Biochemist: The target is inosine-5'-monophosphate dehydrogenase from Planctomycetia, possibly just one domain: MTHARLEFSIMSVDPSNSIENAATEELTAADVMTPLSRTCSPFSTVTEAVMIFKEEDSDVVPVVDTGKPLGVVIDRDVALAVADNPDLAQQPVTAIMSKDVPSVAADASLDTVVHTMTTANSRIALVIDASSNLVGIVTWTELAKRLPIDAVTAILDAGETAEVHES

The starting nanobody, numbered sequentially along its chain, is: QVQLQESGGGLVQAGGSLRLSCAASGSISSDDVMGWYRQAPGKQREFVAISNSERTNYAGSVKGRFTISRDNAKNTVYLQMNSLEPEDTAVYYCNVLRDGEEYWGQGTQVTVSA

In silico complex, binder last:
Amino acid sequence: MTHARLEFSIMSVDPSNSIENAATEELTAADVMTPLSRTCSPFSTVTEAVMIFKEEDSDVVPVVDTGKPLGVVIDRDVALAVADNPDLAQQPVTAIMSKDVPSVAADASLDTVVHTMTTANSRIALVIDASSNLVGIVTWTELAKRLPIDAVTAILDAGETAEVHES
Amino acid sequence: QVQLQESGGGLVQAGGSLRLSCAASGSISSDDVMGWYRQAPGKQREFVAISNSERTNYAGSVKGRFTISRDNAKNTVYLQMNSLEPEDTAVYYCNVLRDGEEYWGQGTQVTVSA
Repeated sequence: MTHARLEFSIMSVDPSNSIENAATEELTAADVMTPLSRTCSPFSTVTEAVMIFKEEDSDVVPVVDTGKPLGVVIDRDVALAVADNPDLAQQPVTAIMSKDVPSVAADASLDTVVHTMTTANSRIALVIDASSNLVGIVTWTELAKRLPIDAVTAILDAGETAEVHES
Repeated sequence: QVQLQESGGGLVQAGGSLRLSCAASGSISSDDVMGWYRQAPGKQREFVAISNSERTNYAGSVKGRFTISRDNAKNTVYLQMNSLEPEDTAVYYCNVLRDGEEYWGQGTQVTVSA
């Protein structure tokens, strides 16, 4: 994170020209998130999660209870669970969901989002509103598309000491 | 802030029955999701049963033999386990999901002898 923060801080070479720097500093989690679409409940089956992966071309589905996020179902985790779970398709998603996914506020800066994800070693961050209701998801893949190339390069360089994922 | 305490475990012969209880320290509402999980030695924790006021689901290995229920007046969740088999031997954990938070009990040992 240190290198990415330094590059965000050193974006303009001209004090009067802050358009690129201001745009980066003004972007928030809400601006780069995938807005909430389909989610699973604690009673959703693994089959339902897989259908969402297929129909929305996604690799992650949030699990939500009364608007609050509990975790996420990740397509790789489903694939690995097949080995140990002959009844997997009919099991509830809570049996296999990942609970260690960090959250960020919808108005969090991109620097905060990157810091949170790298500190948690997570390719995913949940975006929540002031009432802790889920409003979207940030994935590293989508986040990287919206970051300046210098910021992406700095994160990849730092990733030699932390896991950086391609999906 | 919900504390959970399981009880009712013990040693039972195959074919026998046990009823597990899970007492909650606070009120249980109809929106709470109640669950039972178990962990046998050397294995990962596995799903057993999940329920709220409208839906109930069971693991295939226990369907028809186990029944989850609740008594909201007593703030207690139950697991009735019938036709027990040695493969049901595990520590059983109660779980409550409320407002995006999970609460777990400490577990109760169930041992089914042949």

How does it sit?

Structural biologist: The calculation cannot place it reliably. Every structure and outcome here is predicted, with no binding measurements behind it.

Biochemist: What happens with the binder's Asp31 to Gly, Arg55 to Gln and Arg98 to Thr?

Structural biologist: This mutant is disfavored by the calculation. Each CDR loses a charge, but the placement stays uncertain, so contacts offer no explanation.

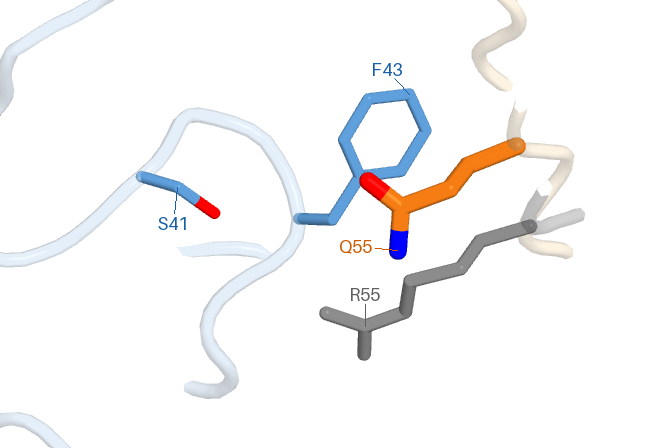
Arg55 to Gln near target Ser41 and Phe43, with the old side chain gray, the new one orange and target residues blue. The close-ups each come from a single predicted structure, whose polar contacts are dashed; the text goes by what most predictions agree on, which may be fewer bonds.

Biochemist: And Leu97 to Ile, in CDR3?

Structural biologist: It is predicted to bind far more tightly and becomes the working design. A definite pose emerges, with Ile97 against the target's Pro42, Asp65 and Leu70. Isoleucine is as hydrophobic as leucine but branches nearer the backbone, which may fit this patch better and steady the loop.

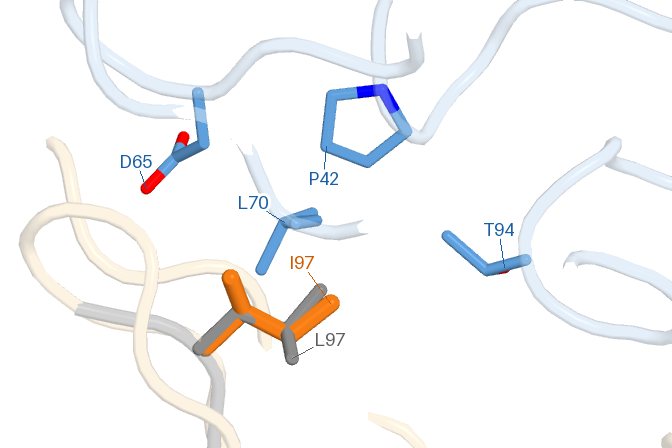
Leu97 to Ile with target Pro42, Asp65, Leu70 and Thr94.

Biochemist: What about Ile50 to Lys, Ser51 to Asn and Thr56 to Asp, in CDR2?

Structural biologist: That combination is predicted to be very harmful. Ile50 rests on the target's Pro42 and Phe43, Ser51 grazes that phenylalanine, and Thr56 has no lasting contact. The mutant loses its defined pose, and no single replacement can be blamed.

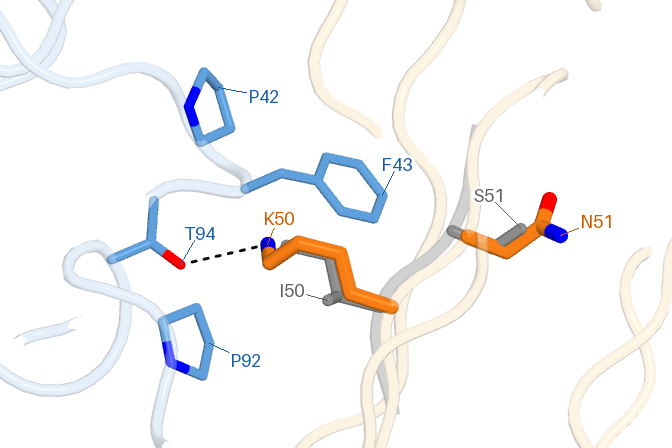
Ile50 to Lys and Ser51 to Asn with target Pro42, Phe43, Pro92 and Thr94.

Biochemist: Val33 to Tyr, Arg98 to Leu and Asp99 to Glu?

Structural biologist: Predicted binding is weaker. Like the old residues, Tyr33 in CDR1 meets the target's Pro42 and Phe43, Leu98 skims its Asp65, and Glu99 hydrogen-bonds to that aspartate through the backbone. These unchanged contacts don't explain the loss.

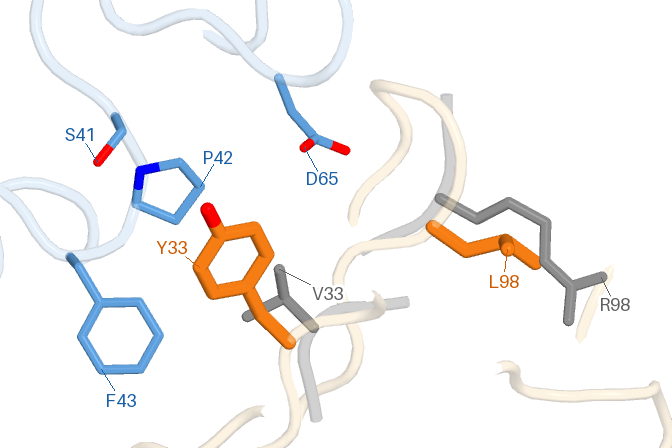
Val33 to Tyr and Arg98 to Leu with target Ser41, Pro42, Phe43 and Asp65.

Biochemist: Glu102 to Arg, in CDR3?

Structural biologist: The calculation strongly disfavors it. Glu102 forms a salt bridge with the target's Lys99, and with arginine the pose becomes uncertain. Reversing the charge probably turns attraction into repulsion.

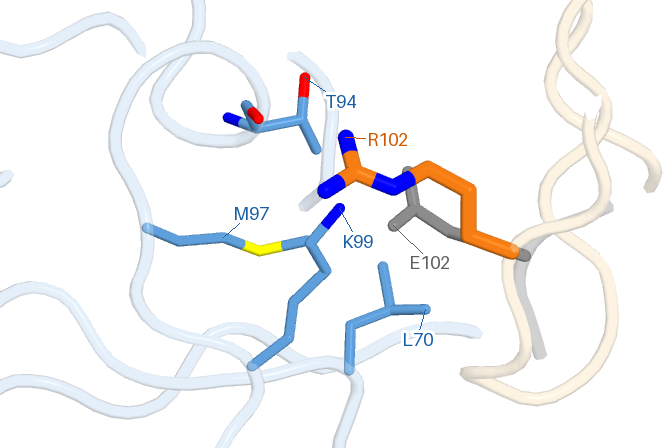
Glu102 to Arg, laid onto the earlier pose, with target Leu70, Thr94, Met97 and Lys99.

Biochemist: And its neighbor, Glu101 to Asp?

Structural biologist: That is predicted to be harmless, with no real gain. Either acid only brushes the target's Leu70, so shortening it probably matters little.

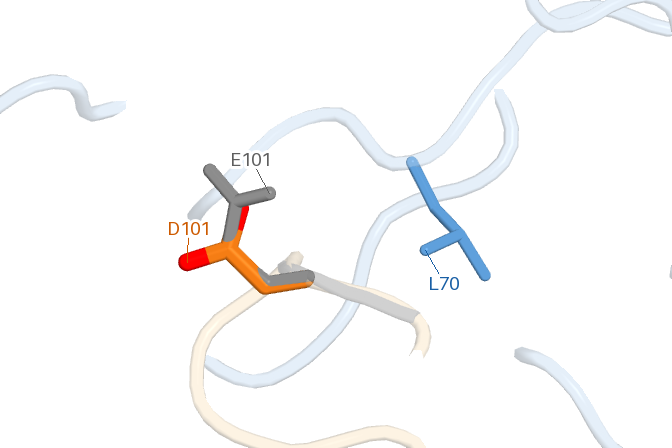
Glu101 to Asp beside target Leu70.

Biochemist: How does Gly100 to Arg fare?

Structural biologist: It is predicted to bind much more weakly. The backbone of Gly100 hydrogen-bonds to the target's Asp65, whereas the mutant has no dependable placement. Glycine's small size and flexibility may be what allow that close approach.

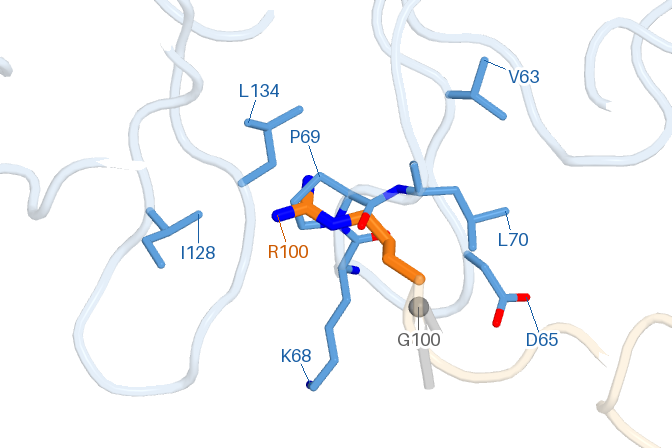
Gly100 to Arg, laid onto the earlier pose, with target residues including Asp65, Lys68, Pro69 and Leu70.

Biochemist: Ser51 to Met with Asn57 to Met?

Structural biologist: The pair is predicted to be helpful, and this becomes the working design. Met51, like the serine, hardly reaches the target's Phe43. Asn57 only skims the target's Gln90 and Pro92, but Met57 settles against its Phe43 and Pro92, rings that suit a flexible nonpolar chain. The binder's Asp99 also gains a hydrogen bond to the target's Thr66 and contact with its Lys68. Met57 looks the likelier contributor, though it is not isolated.

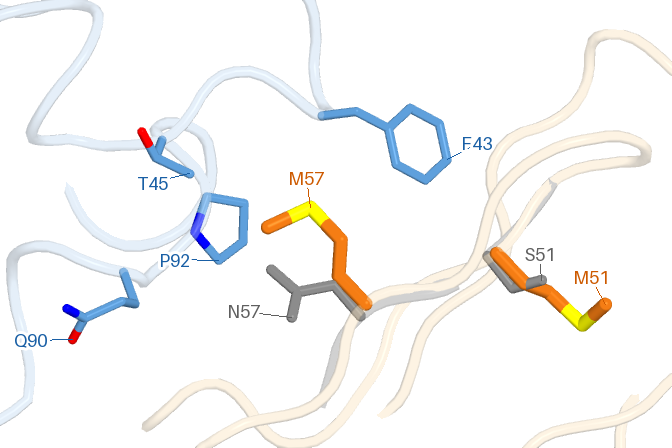
Asn57 to Met and Ser51 to Met with target Phe43, Thr45, Gln90 and Pro92.

Biochemist: Ile50 to Trp, Asn52 to Ser and Arg98 to Lys?

Structural biologist: This mutant is predicted to bind more weakly. Ile50 now touches the target's Phe43 and Pro92, but Trp50 keeps only the proline. Ser52 and Lys98 preserve the old contacts. Despite gains elsewhere around the target's Phe43 and Ala95, the binder's Asp99 leaves the target's Thr66 and Lys68. The bulky ring may shift the fit.

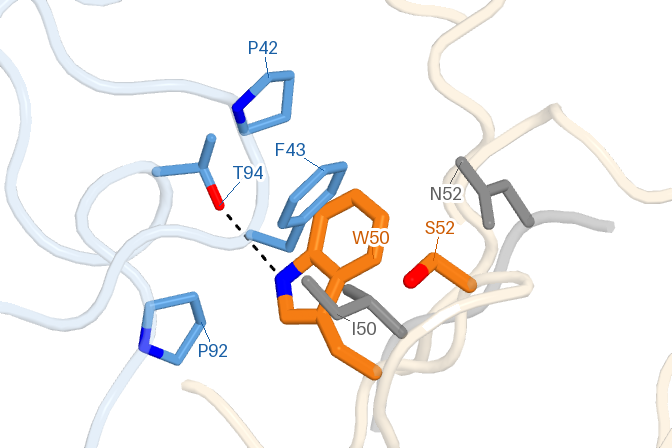
Ile50 to Trp and Asn52 to Ser with target Pro42, Phe43, Pro92 and Thr94.

Biochemist: Arg55 to Lys, Ile97 to Glu and Arg98 to Gln?

Structural biologist: Together they are predicted to be very harmful. Lys55 stays on the target's Phe43, while Gln98 loses a faint contact. Glu97 leaves the target's Pro42 and brings negative charge close to its Asp65, and the binder's Asp99 and Gly100 lose their backbone bonds to that aspartate. Repulsion is a plausible cause.

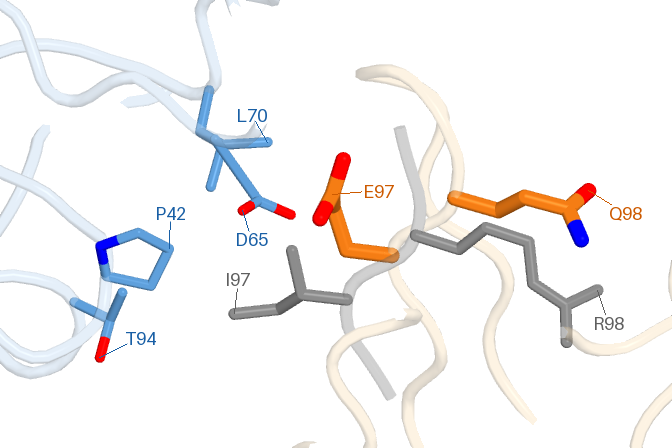
Ile97 to Glu and Arg98 to Gln with target Pro42, Asp65, Leu70 and Thr94.

Biochemist: What about Ile50 to Phe, Ile97 to Arg and Asp99 to Gln?

Structural biologist: Much weaker binding is predicted. No reliable pose remains, putting in doubt both isoleucines' packing and Asp99's contacts with the target's Asp65, Thr66 and Lys68. Arginine may suit the partly nonpolar patch poorly, but the three effects cannot be separated.

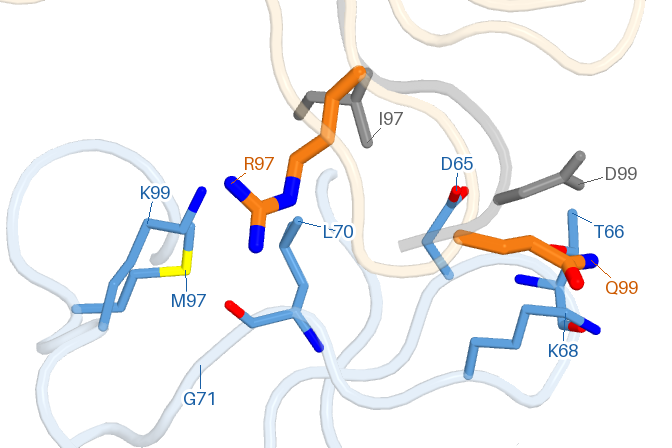
Ile97 to Arg and Asp99 to Gln, laid onto the earlier pose, with target residues including Asp65, Thr66, Lys68 and Leu70.

Biochemist: Ile50 to Tyr, Arg55 to Ile and Ile97 to Val?

Structural biologist: These are heavily disfavored by the calculation. Ile55 keeps the target's Phe43, but Tyr50 loses it, as tryptophan does. The shorter Val97 no longer reaches the target's Pro42, and the binder's Asp99 parts from the target's Thr66 and Lys68. Poorer packing in both loops may contribute.

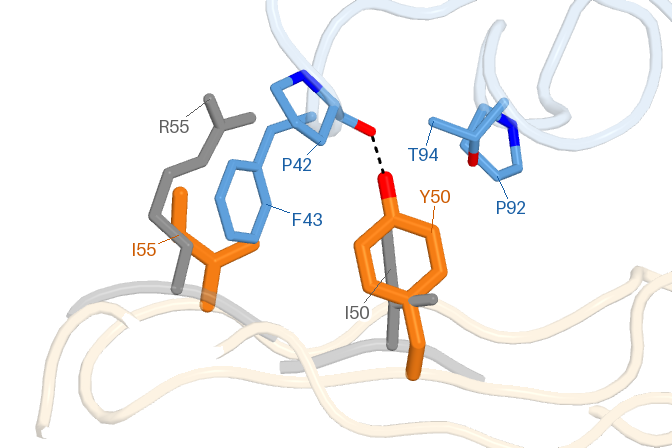
Ile50 to Tyr and Arg55 to Ile with target Pro42, Phe43, Pro92 and Thr94.

Biochemist: Arg98 to Ser on its own?

Structural biologist: Predicted binding is about the same, so the working design stands. Both residues only graze the target's Asp65. The binder's Asp99 trades its hydrogen bond to the target's Thr66 for a salt bridge with its Lys68. The arginine seems dispensable.

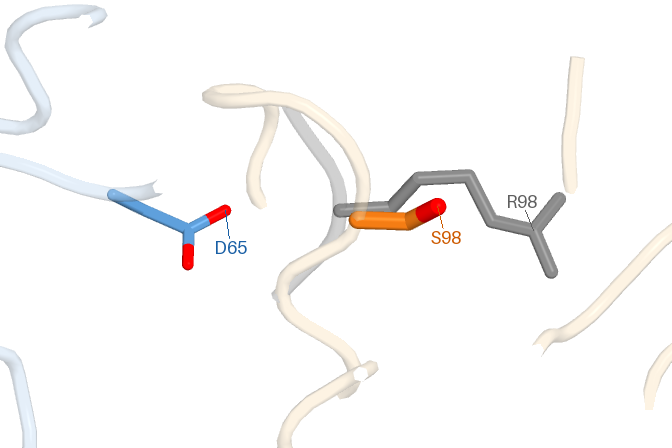
Arg98 to Ser beside target Asp65.

Biochemist: Arg55 to Pro, Arg98 to Ser and Gly100 to Arg?

Structural biologist: The set is predicted to be harmful. Pro55 still meets the target's Phe43, while Ser98 drifts away. Arg100 gives up glycine's bond to the target's Asp65, lying on its Pro69 and Leu70 and hydrogen-bonding to its Ser103 and Val101 backbone. The binder shifts, with Ile97 moving from the target's Pro42 to its Thr94 and Met97. The new contacts apparently fail to compensate.

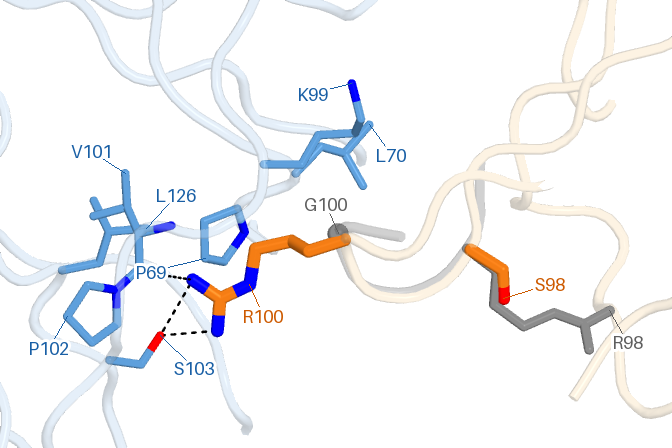
Gly100 to Arg and Arg98 to Ser, with the old binder laid onto the new pose, near target residues including Pro69, Leu70, Val101 and Ser103.

Biochemist: And Glu101 to Asp, now with both methionines present?

Structural biologist: Again the calculation is indifferent, and it is not kept. Contact with the target's Leu70 is marginal before and after.

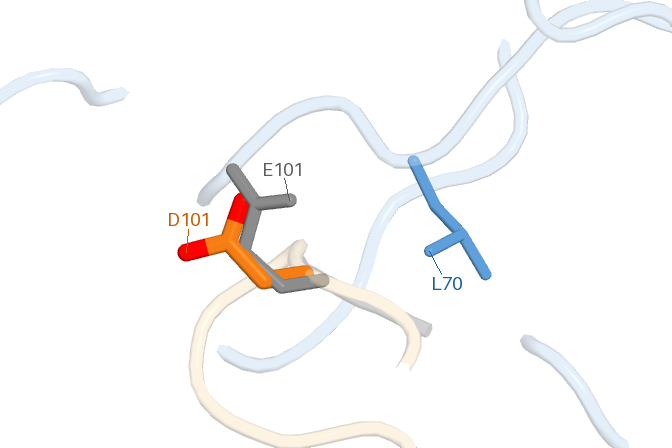
Glu101 to Asp next to target Leu70.

Biochemist: Ile97 to Asn?

Structural biologist: It is predicted to bind far more weakly. Of isoleucine's partners on the target, asparagine keeps Leu70 but loses Pro42 and Asp65. The binder's Asp99 and Gly100 also lose their backbone bonds to that aspartate, suggesting that nonpolar packing here holds CDR3 in position.

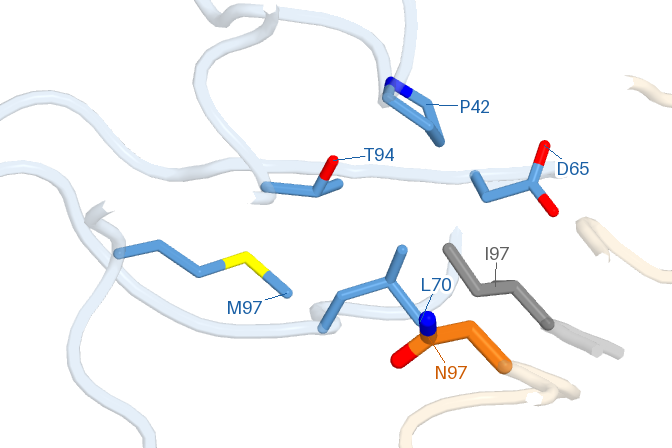
Ile97 to Asn with target Pro42, Asp65, Leu70, Thr94 and Met97.

Biochemist: Ile50 to Lys, Thr56 to Ile and Arg98 to Ser?

Structural biologist: The calculation favors this mutant, which becomes the working design. Lys50 keeps isoleucine's contacts with the target's Phe43 and Pro92, and adds hydrogen bonds to its Thr94 and Pro42 backbone. Ile56 loses threonine's slight touch on the target's Phe43, while Ser98 again comes with the salt bridge from Asp99 to the target's Lys68. Lysine's slim hydrocarbon stem and polar tip plausibly help, though it is not isolated. Its earlier poor showing involves different accompanying replacements and no methionines at 51 and 57.

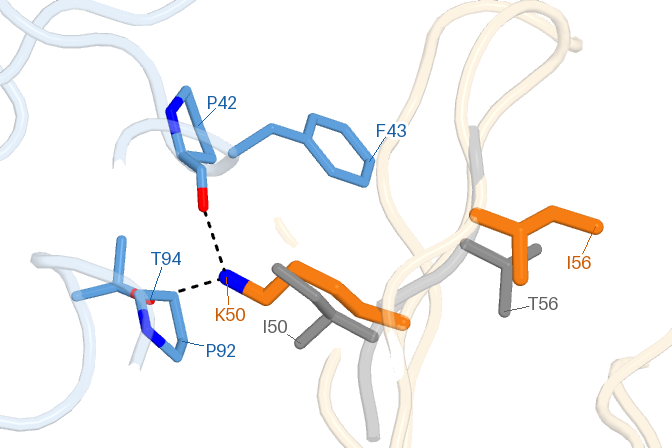
Ile50 to Lys and Thr56 to Ile with target Pro42, Phe43, Pro92 and Thr94.

Biochemist: Ser98 to Asn with Gly100 to Ser?

Structural biologist: Weaker binding is predicted. Asn98 loses a faint contact, and Ser100 merely brushes the target in place of glycine's backbone bond to its Asp65. The binder's Asp99 loses both its backbone bond and its salt bridge. Even a small side chain at 100 may disturb the loop.

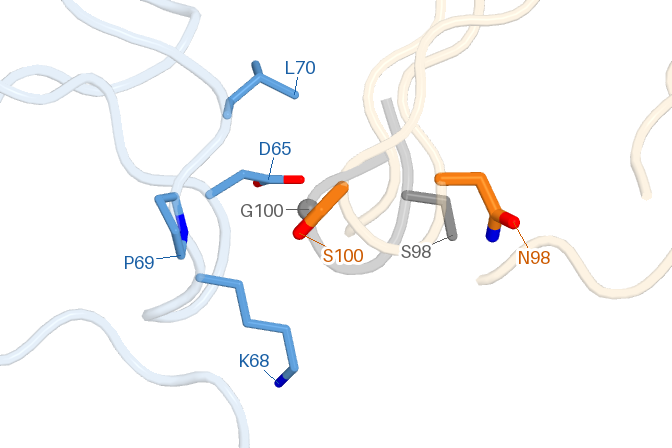
Gly100 to Ser and Ser98 to Asn with target Asp65, Lys68, Pro69 and Leu70.

Biochemist: Which design is best overall?

Structural biologist: The one carrying Lys50, Met51, Ile56, Met57, Ile97 and Ser98, which has a confident interface and is predicted to bind far more tightly than the start: QVQLQESGGGLVQAGGSLRLSCAASGSISSDDVMGWYRQAPGKQREFVAKMNSERIMYAGSVKGRFTISRDNAKNTVYLQMNSLEPEDTAVYYCNVISDGEEYWGQGTQVTVSA

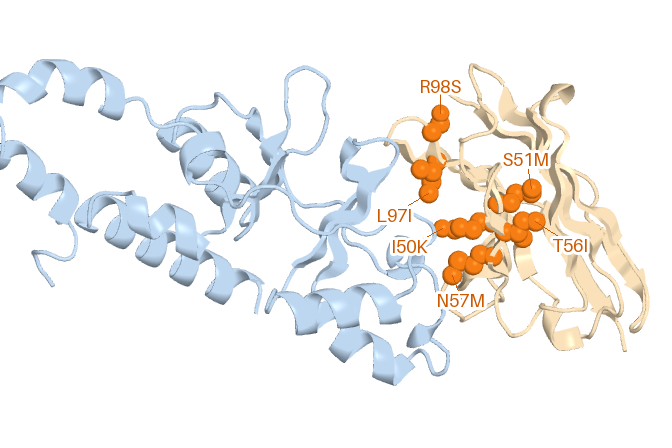
The final complex, with the target pale blue, the binder pale orange and side chains that differ from the start as orange spheres.

Biochemist: So what does this target want from a binder?

Structural biologist: The predictions favor covering the target's Pro42, Phe43 and Pro92 with side chains like the binder's Val33, Phe47, Met57 and Lys50, supported by Asn52 and Arg55. The binder's Lys50 and framework Tyr37 supply hydrogen bonds to the target's Thr94.

In CDR3 they favor isoleucine at 97, against the target's Pro42, Asp65 and Leu70, and glycine at 100, with the backbone at 99 and 100 bonding to that aspartate. The binder's acidic Asp99 and Glu102 pair with the target's Lys68 and Lys99, respectively. Binder position 98 tolerates serine, and 101 either acid.

The calculation argues against leucine or asparagine at 97, arginine at 100 and a positive charge at 102. On evidence from combined replacements only, it also disfavors aromatic rings at 50, valine or charged residues at 97, and serine at 100.